Nanobody substitutions at the surface of a putative N-acetyltransferase

The target is a putative N-acetyltransferase from Saccharomycetales. The site is a largely helical surface where aromatic and aliphatic side chains lie beside an acidic loop.

Target sequence: MSIRKLTVEDFEPAVKCITACFESDQVDRYLSHCDGRTEAEARKLDEEIFGYIIYAHLMNGLVITIGDFEGIACWMPPGKNMDDWWTILRSGMWRLNFKFGAEGRARYFNEFLPLLNETKARVLGPERDQNSWYLVYLGTLPTARGKGYSRKLVEYVTAMADADFLYCYLESSAFENRAIYERFGFTYKDTIHLKREKEPIPLEIMVREPNPIIPERAQRKPVKADSPKLQVQHVEDMEEQPAMAPAAKI

Starting nanobody (VHH) sequence: QVQLVESGGGLVQAGGSLRLSCAASGFTFDDYSMNWFRRAPGKEREFVAAISWNGGETFYTDSVQGRFTISRDHAKNTVSLQMNSLRPEDTAVYYCAALKSAGGYWKFYWGQGTRVTVSA

Predicted starting complex, target first:
């Protein structure tokens, strides 16, 4: 078993892995296949968007691989996000303002990001919205499927979430994955839709409650979450930015 | 109405200096990071410099580090870019931009730009 945490030095192979895993994803295509782009232009934009999101997770999140880029997951930890001004500048996400045309900007900035953020806040409530593990990307190369990689990548974090009494959250673009996530302890909560094409694109919202191990003799006193390391999102002042993350992909 | 109005552009010889200014109105200036971007002829827009909402942090792209200085004036709601040791490759339209991430998304407000031409 060889889960490895990635750093910015792993940027290029991480982007290549995610791009291959998400080649035919409906949500990514929805965002890139508009504004009159050719297929080649849209695929280039997909890779650039994956690059921005991966870099942001390498800066502020947790990116893990298994099988040396045969599987990959991007998680945003409690108290972290990727839409603060510094991360937007360093990751290159600001370039999307100019790489999208009018329809792409409408889909991404006026529909997609607000919908995801409003949904997460509604489903989790204000406190857990700021203090949960957010699975943003999960992918396994087609040639590596059937090796239990997705389970290992998910359970690497859910083990930590259980120890700290933290929720996990995801939006799934592939409805066939619901049963798989349910085996990892996720519960279906809602379906939301992207609606700027004739056929709406569904995203399934799933939440996992912590399942802590309670030692037989220590049942009377549960282990407290480690609050000294948490970013407590109870202070809203002029420099504070709310968490914002793109949809999870499997 | 959000407005960002740049000024101070012009023609200057290589090695010279210019000071750009950006006047901001229509939003709470103190809540935003302020930024300069530029677009050279035939090229994509690129990041130049940023200053945090409270002025405590600055960032510069590598090609301008040590030559350009960003500053902000909370009393006048302005951001400035002092450009020294100018080179012909600094020729571009320079844009002021304000950024605040809030409410589940991020959005830039952009100025119309001011032209800087650096002659050899």

All structures and binding outcomes here come from computation, not measurement. Numbering is sequential along each chain and follows no antibody scheme. Target residues are labeled as such, and all others belong to the binder. Each round modifies the current lead, initially the starting design.

In round 1, G104L and F108Y are modeled in CDR3, and the complex is strongly destabilized. The pose shifts, and Leu104 retains the backbone hydrogen bond to target Asn117. Phe108 lies against target Leu89 and Trp94, whereas Tyr108 reaches only the tryptophan. A hydroxyl may suit this nonpolar patch poorly, or the loop may need glycine's flexibility. Neither substitution is kept.

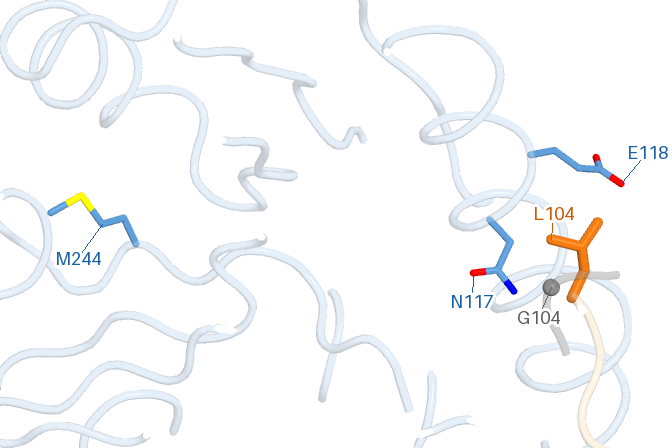
G104L near target Asn117 and Glu118, with the old side chain gray, the new one orange and target residues blue. Dashes in these pictures mark polar contacts in a single prediction; the description keeps to bonds found in a majority of the models.

In round 2, A50W in CDR2 is expected to strengthen binding greatly. Both side chains touch target Trp85, but the indole offers a much broader surface. As the pose adjusts, Ser33 and Ser52 leave that target tryptophan, while Phe47 packs against it and Asn35 forms a hydrogen bond to it. Better enclosure of the target ring probably explains the gain, and this variant becomes the current lead.

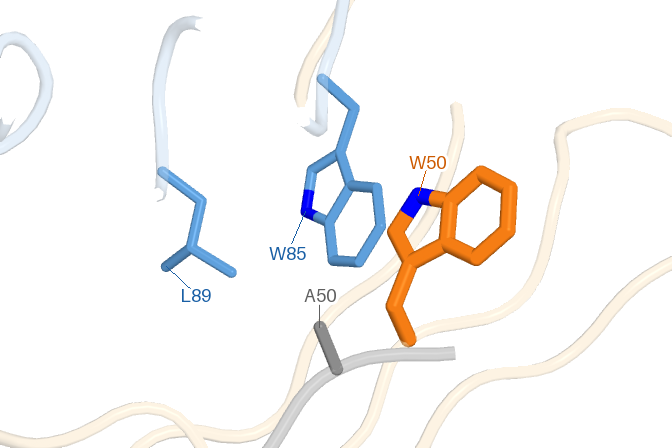
A50W beside target Trp85 and Leu89.

Round 3 evaluates G104N with F108R, and the computed verdict is strongly detrimental. In the lead, the Gly104 backbone hydrogen-bonds to target Asp83 and Asn117, and Phe108 rests on target Ile88 and Trp94. The variant cannot be placed reliably, so its contacts are unknown. Charge in a hydrophobic patch and a less flexible loop are both plausible costs.

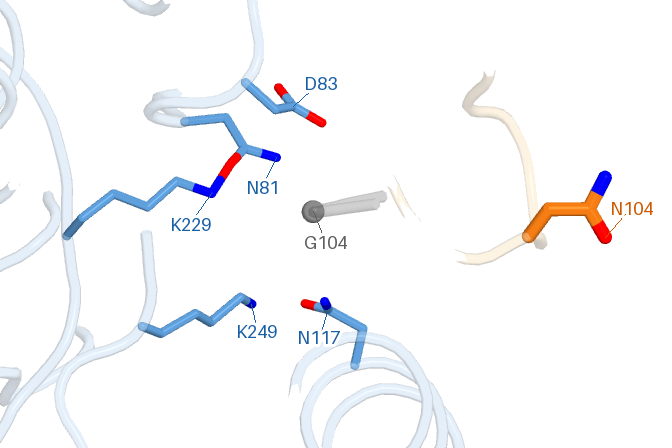
G104N overlaid on the lead's pose, near target Asn81, Asp83 and Asn117.

With W50Q and the CDR3 substitution K107R, round 4 yields a much weaker predicted binder. Arg107 reproduces the lysine's packing on target Phe109 and hydrogen bond to target Asn110. Gln50 still touches target Trp85 and adds a hydrogen bond to it, but the pose moves, the Asn35 bond disappears and Trp106 leaves target Asp83 and Leu113. A polar amide seems a poor replacement for the indole.

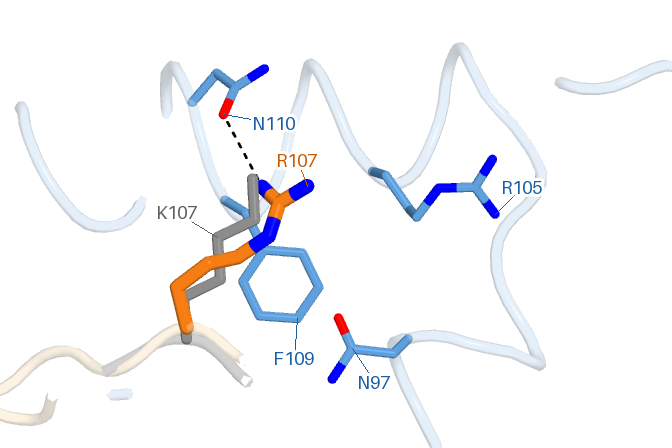
K107R with target Phe109 and Asn110.

When N35D in CDR1 and L99V in CDR3 are modeled in round 5, the complex is severely destabilized. In the lead, Asn35 hydrogen-bonds to target Trp85 and Leu99 contacts target Trp85 and Ile88, but no dependable pose emerges for the variant. A carboxylate may be costly to bury here, and valine may be too short.

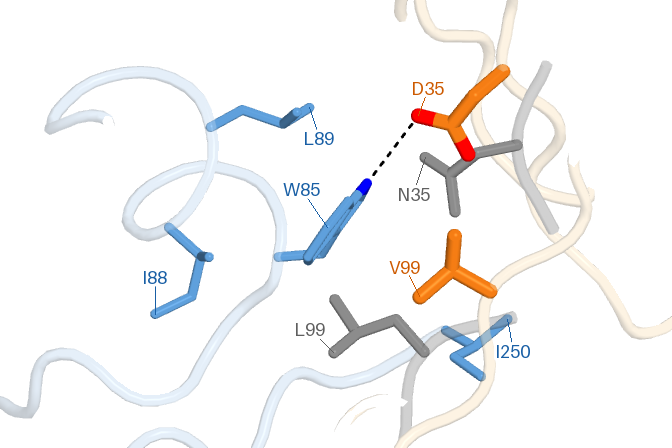
L99V and N35D near target Trp85, Ile88 and Leu89.

In round 6, the prediction is that F59Y in CDR2 leaves binding essentially unchanged. Either ring lies against target Trp85 and Trp86, so the hydroxyl appears to be tolerated without contributing. The lead retains Phe59.

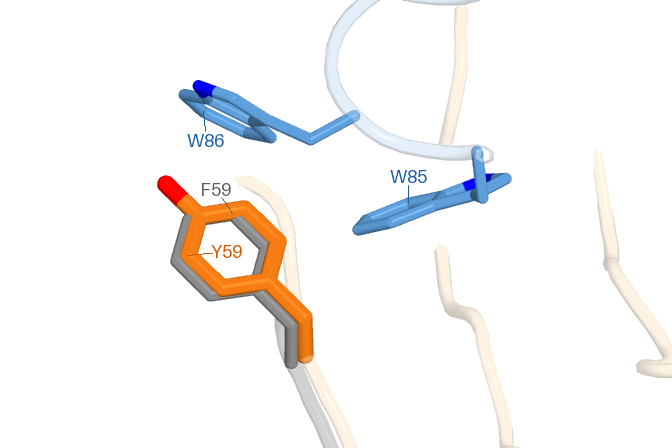
F59Y beside target Trp85 and Trp86.

Round 7 assesses W50I, which is computed to be highly detrimental. Ile50 still meets target Trp85, but Asn35 and Phe47 lose their hold on that ring, and Tyr105 parts from target Leu113. Hydrophobicity alone therefore seems insufficient at position 50, where a short, branched side chain may lack the necessary reach.

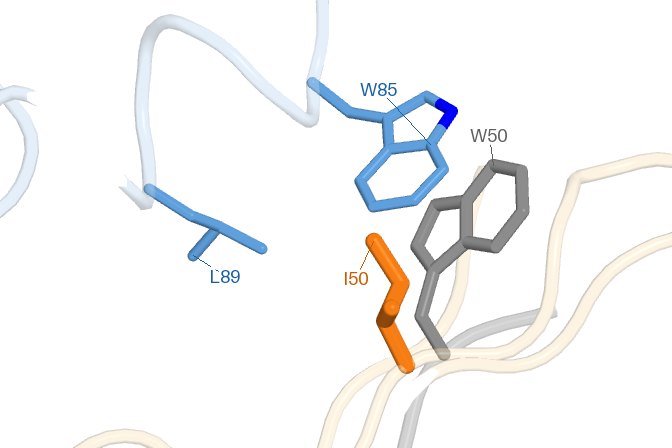
W50I beside target Trp85 and Leu89.

Introducing W50V and the CDR3 substitution G103R in round 8 gives far weaker predicted binding. Valine contacts target Leu89 as well as Trp85 in a shifted pose, yet Asn35 and Phe47 again disengage from the tryptophan. Gly103 only grazes target Asp83 and Asn117, and Arg103 likewise grazes target Asn117 and Ala121, offering little apparent compensation.

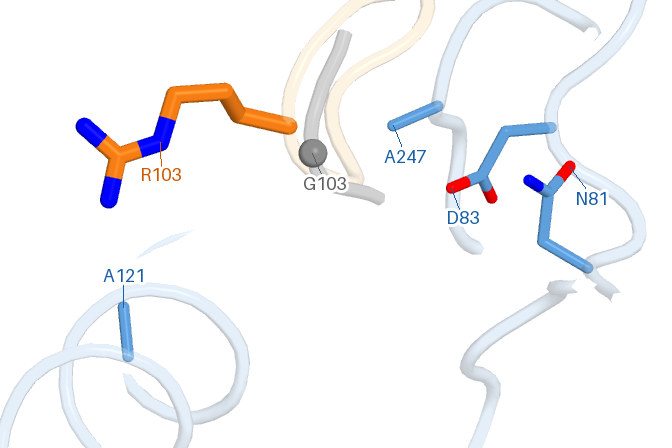
G103R near target Asn81, Asp83 and Ala121.

Modeling W50A with E57D, both in CDR2, markedly destabilizes the complex in round 9. Glu57 has no consistent contact, and Asp57 merely brushes target Trp85. The pose shifts and Ser33 rejoins Ala50 against that ring, but the Asn35 and Phe47 interactions with it vanish, largely reversing round 2.

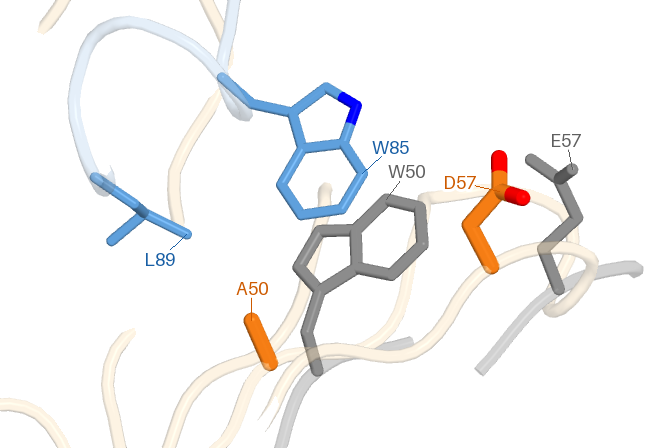
W50A and E57D near target Trp85 and Leu89.

In round 10, L99I is expected to weaken binding substantially. Leucine spans target Trp85 and Ile88, whereas isoleucine touches only the former. The altered pose gives Arg45 a backbone hydrogen bond to target Arg95 but separates Ser101 from target Asp83 and Trp106 from target Leu113. Because the two side chains are isomers, shape is the likely cause, with branching next to the backbone fitting poorly.

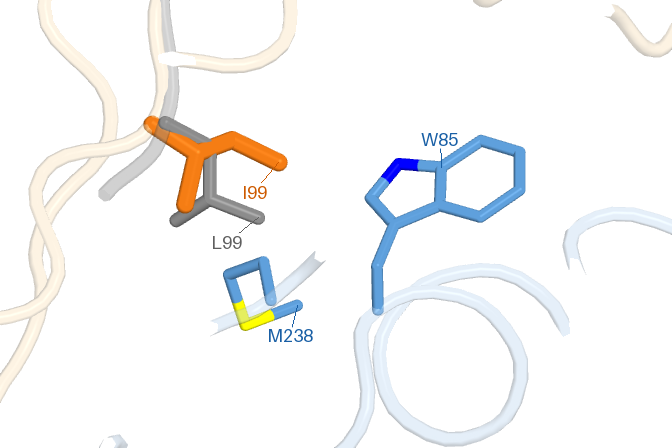
L99I near target Trp85, with the earlier binder overlaid on the new pose.

Round 11 examines A102G with K107R in CDR3, and the computed verdict is beneficial. Ala102 scarcely reaches target Asp83, while Gly102 makes a backbone hydrogen bond to it. Arg107 preserves the contacts with target Phe109 and Asn110. Glycine may let the loop approach more closely, although neither substitution is tested alone. Both enter the current lead.

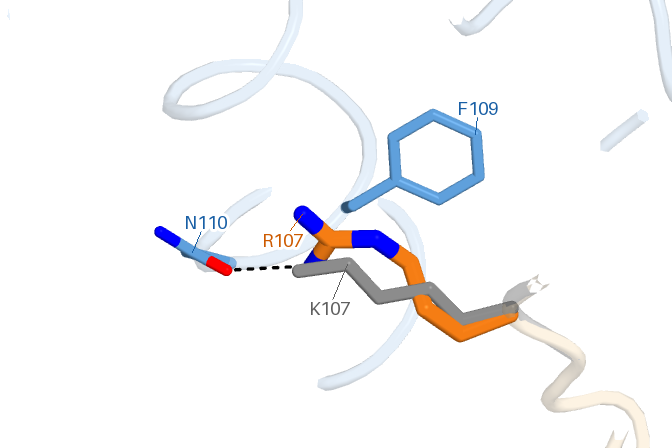
K107R beside target Phe109 and Asn110.

With G102Y and W106K in CDR3, the round 12 design is predicted to bind far more weakly. In the lead, Gly102 bonds to target Asp83, and Trp106 nestles among target Asp83, Ile88, Met93, Trp94, Phe109 and Leu113 while hydrogen-bonding to the backbone of target Ile250. The variant has no credible placement. Lysine probably cannot satisfy this mostly nonpolar pocket, and tyrosine may crowd the loop.

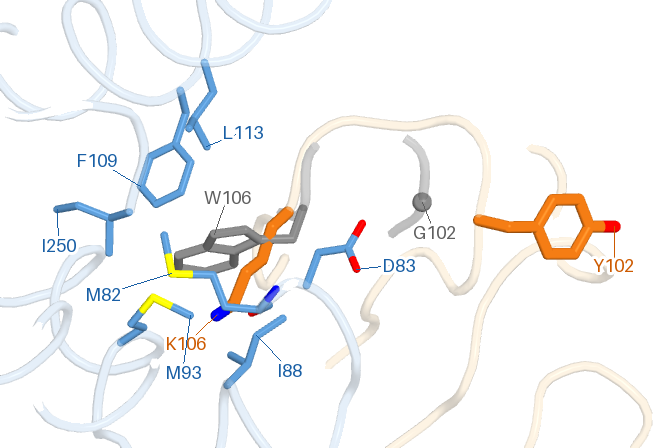
W106K and G102Y overlaid on the lead's pose, among target Asp83, Ile88, Met93, Phe109 and Leu113.

When S52R in CDR2 and L99F, G102S and Y105G in CDR3 are modeled in round 13, the complex is stabilized. Phe99 keeps leucine's contacts with target Trp85 and Ile88 and extends to target Asp84. Position 52 has no persistent contact before or after, and positions 102 to 104 lose their backbone bonds to target Asp83. Tyr105 packing on target Leu113 and Pro114 gives way to glancing Gly105 contacts with target Asp83 and Asn117. The broader Phe99 may outweigh these losses, but its effect is not isolated. All four substitutions are carried forward.

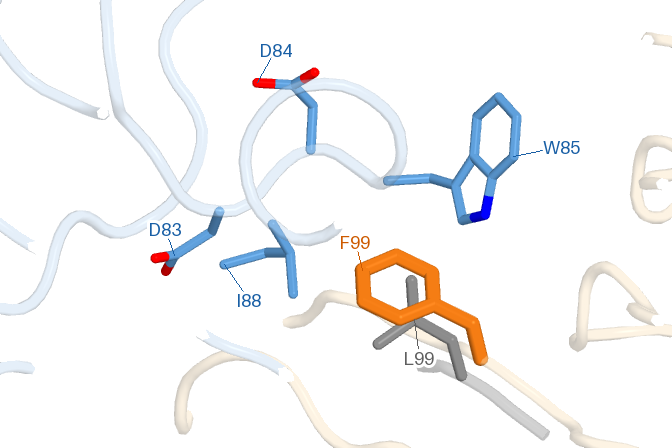
L99F with target Asp83, Asp84, Trp85 and Ile88.

In round 14, W50A, F99L, S101A and S102A together are predicted to weaken binding sharply. Leu99 gives up target Asp84, and Ala102 only skims target Asp83. Ala101, lacking a hydroxyl, trades the hydrogen bond to the target Asp83 backbone for contact with target Trp85. In the shifted pose, Ser33 and Arg52 join Ala50 at that tryptophan as Asn35 and Phe47 withdraw. Several losses probably combine.

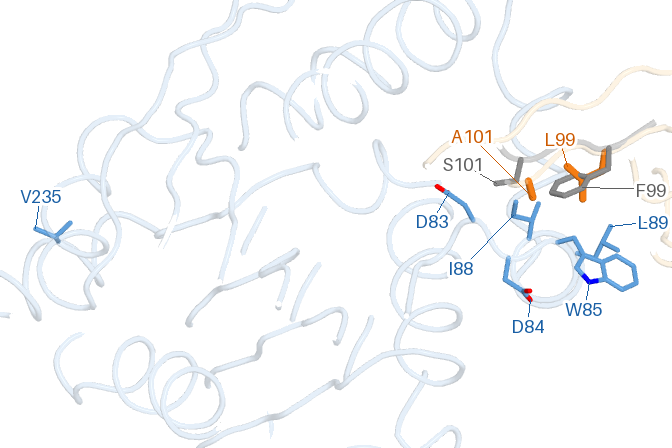
F99L and S101A near target Asp83, Asp84, Trp85 and Ile88.

Round 15 tests W50M, and the computed effect is negligible. Methionine packs against target Trp85 as tryptophan does, with the surrounding contacts intact. This suggests that a long, flexible, nonpolar side chain can serve here without being aromatic. The lead keeps Trp50.

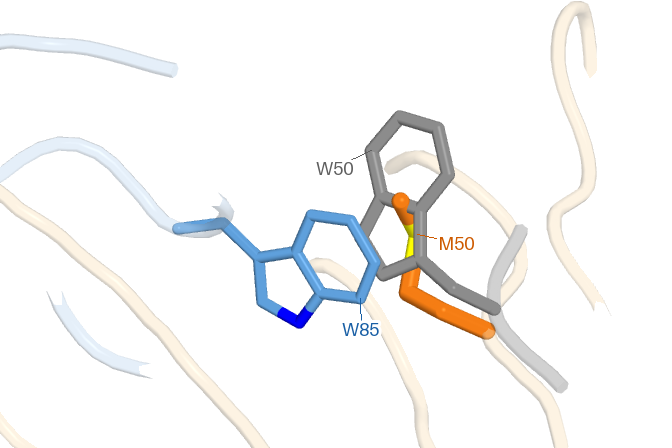
W50M beside target Trp85.

Placing W50A and N54D in CDR2 in round 16 produces a weaker predicted binder. Neither residue at position 54 engages the target steadily. Ala50 still touches target Trp85, which gains Ser33 and Arg52 but loses Phe47, and Gly103 acquires a backbone bond to target Asn117. These additions apparently fail to replace the missing bulk, although the new charge could also matter.

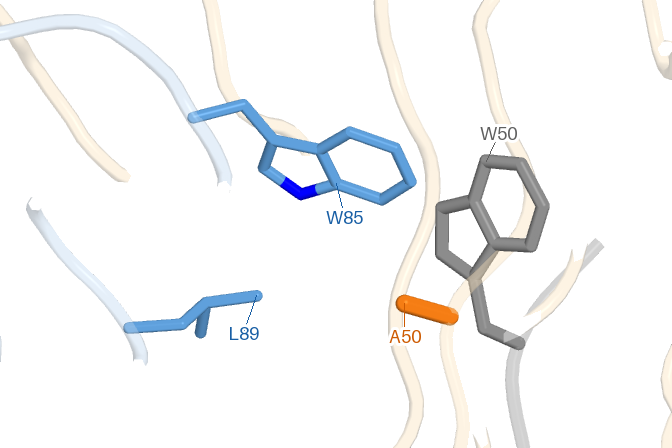
W50A beside target Trp85 and Leu89.

When W50A, S102A, W106F and R107Q are modeled in round 17, the complex is greatly destabilized. Phe106 stays in the hydrophobic pocket and touches target Ile250 but loses target Asp83. Gln107 abandons target Phe109 and Asn110, while position 102 remains disengaged. Ala50 still meets target Trp85, but Phe47 moves from that ring to target Trp86, and Phe99 and Ser101 lose packing on the acidic loop. Shrinking three contacting side chains at once probably loosens the fit.

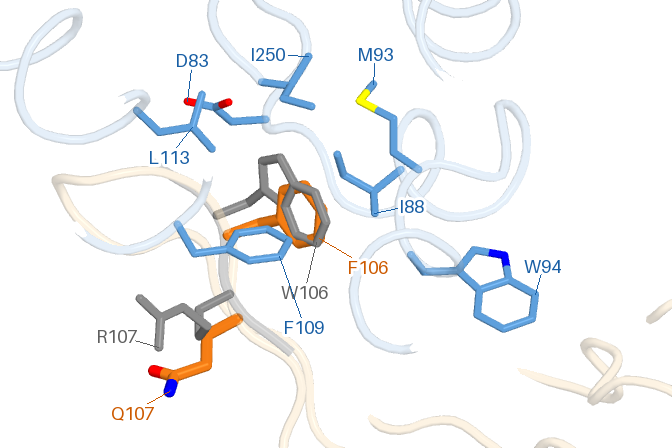
W106F and R107Q among target Asp83, Ile88, Met93, Trp94 and Phe109.

The best design is that of round 13, with far better predicted binding than the start and a confidently modeled interface. It carries A50W, S52R, L99F, A102S, Y105G and K107R.

Final sequence: QVQLVESGGGLVQAGGSLRLSCAASGFTFDDYSMNWFRRAPGKEREFVAWIRWNGGETFYTDSVQGRFTISRDHAKNTVSLQMNSLRPEDTAVYYCAAFKSSGGGWRFYWGQGTRVTVSA

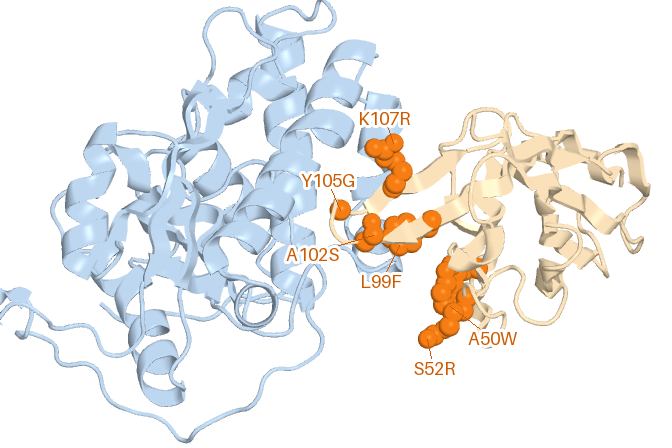
The final complex, with the target pale blue, the binder pale orange and side chains that differ from the start as orange spheres.

The predictions favor a binder that encloses target Trp85. This calls for tryptophan or methionine at position 50, a hydrogen bond from Asn35, packing from Phe47, and phenylalanine or tyrosine at 59. Position 99 accommodates leucine or, as in the best design, phenylalanine. Trp106 fills the pocket formed by target Ile88, Met93, Trp94 and Phe109, while Phe108 and framework Phe37, Arg45 and Trp110 cover the surface around target Trp94. Polar links complete the interface: Ser101 to the target Asp83 backbone, arginine or lysine at 107 to target Asn110, and a salt bridge from Glu44 to target Arg95.

The predictions disfavor isoleucine at 50 or 99. On the less direct evidence of combined substitutions, they also argue against small or polar residues at 50, valine at 99, charge at 35, 106 or 108, and replacement of Gly104.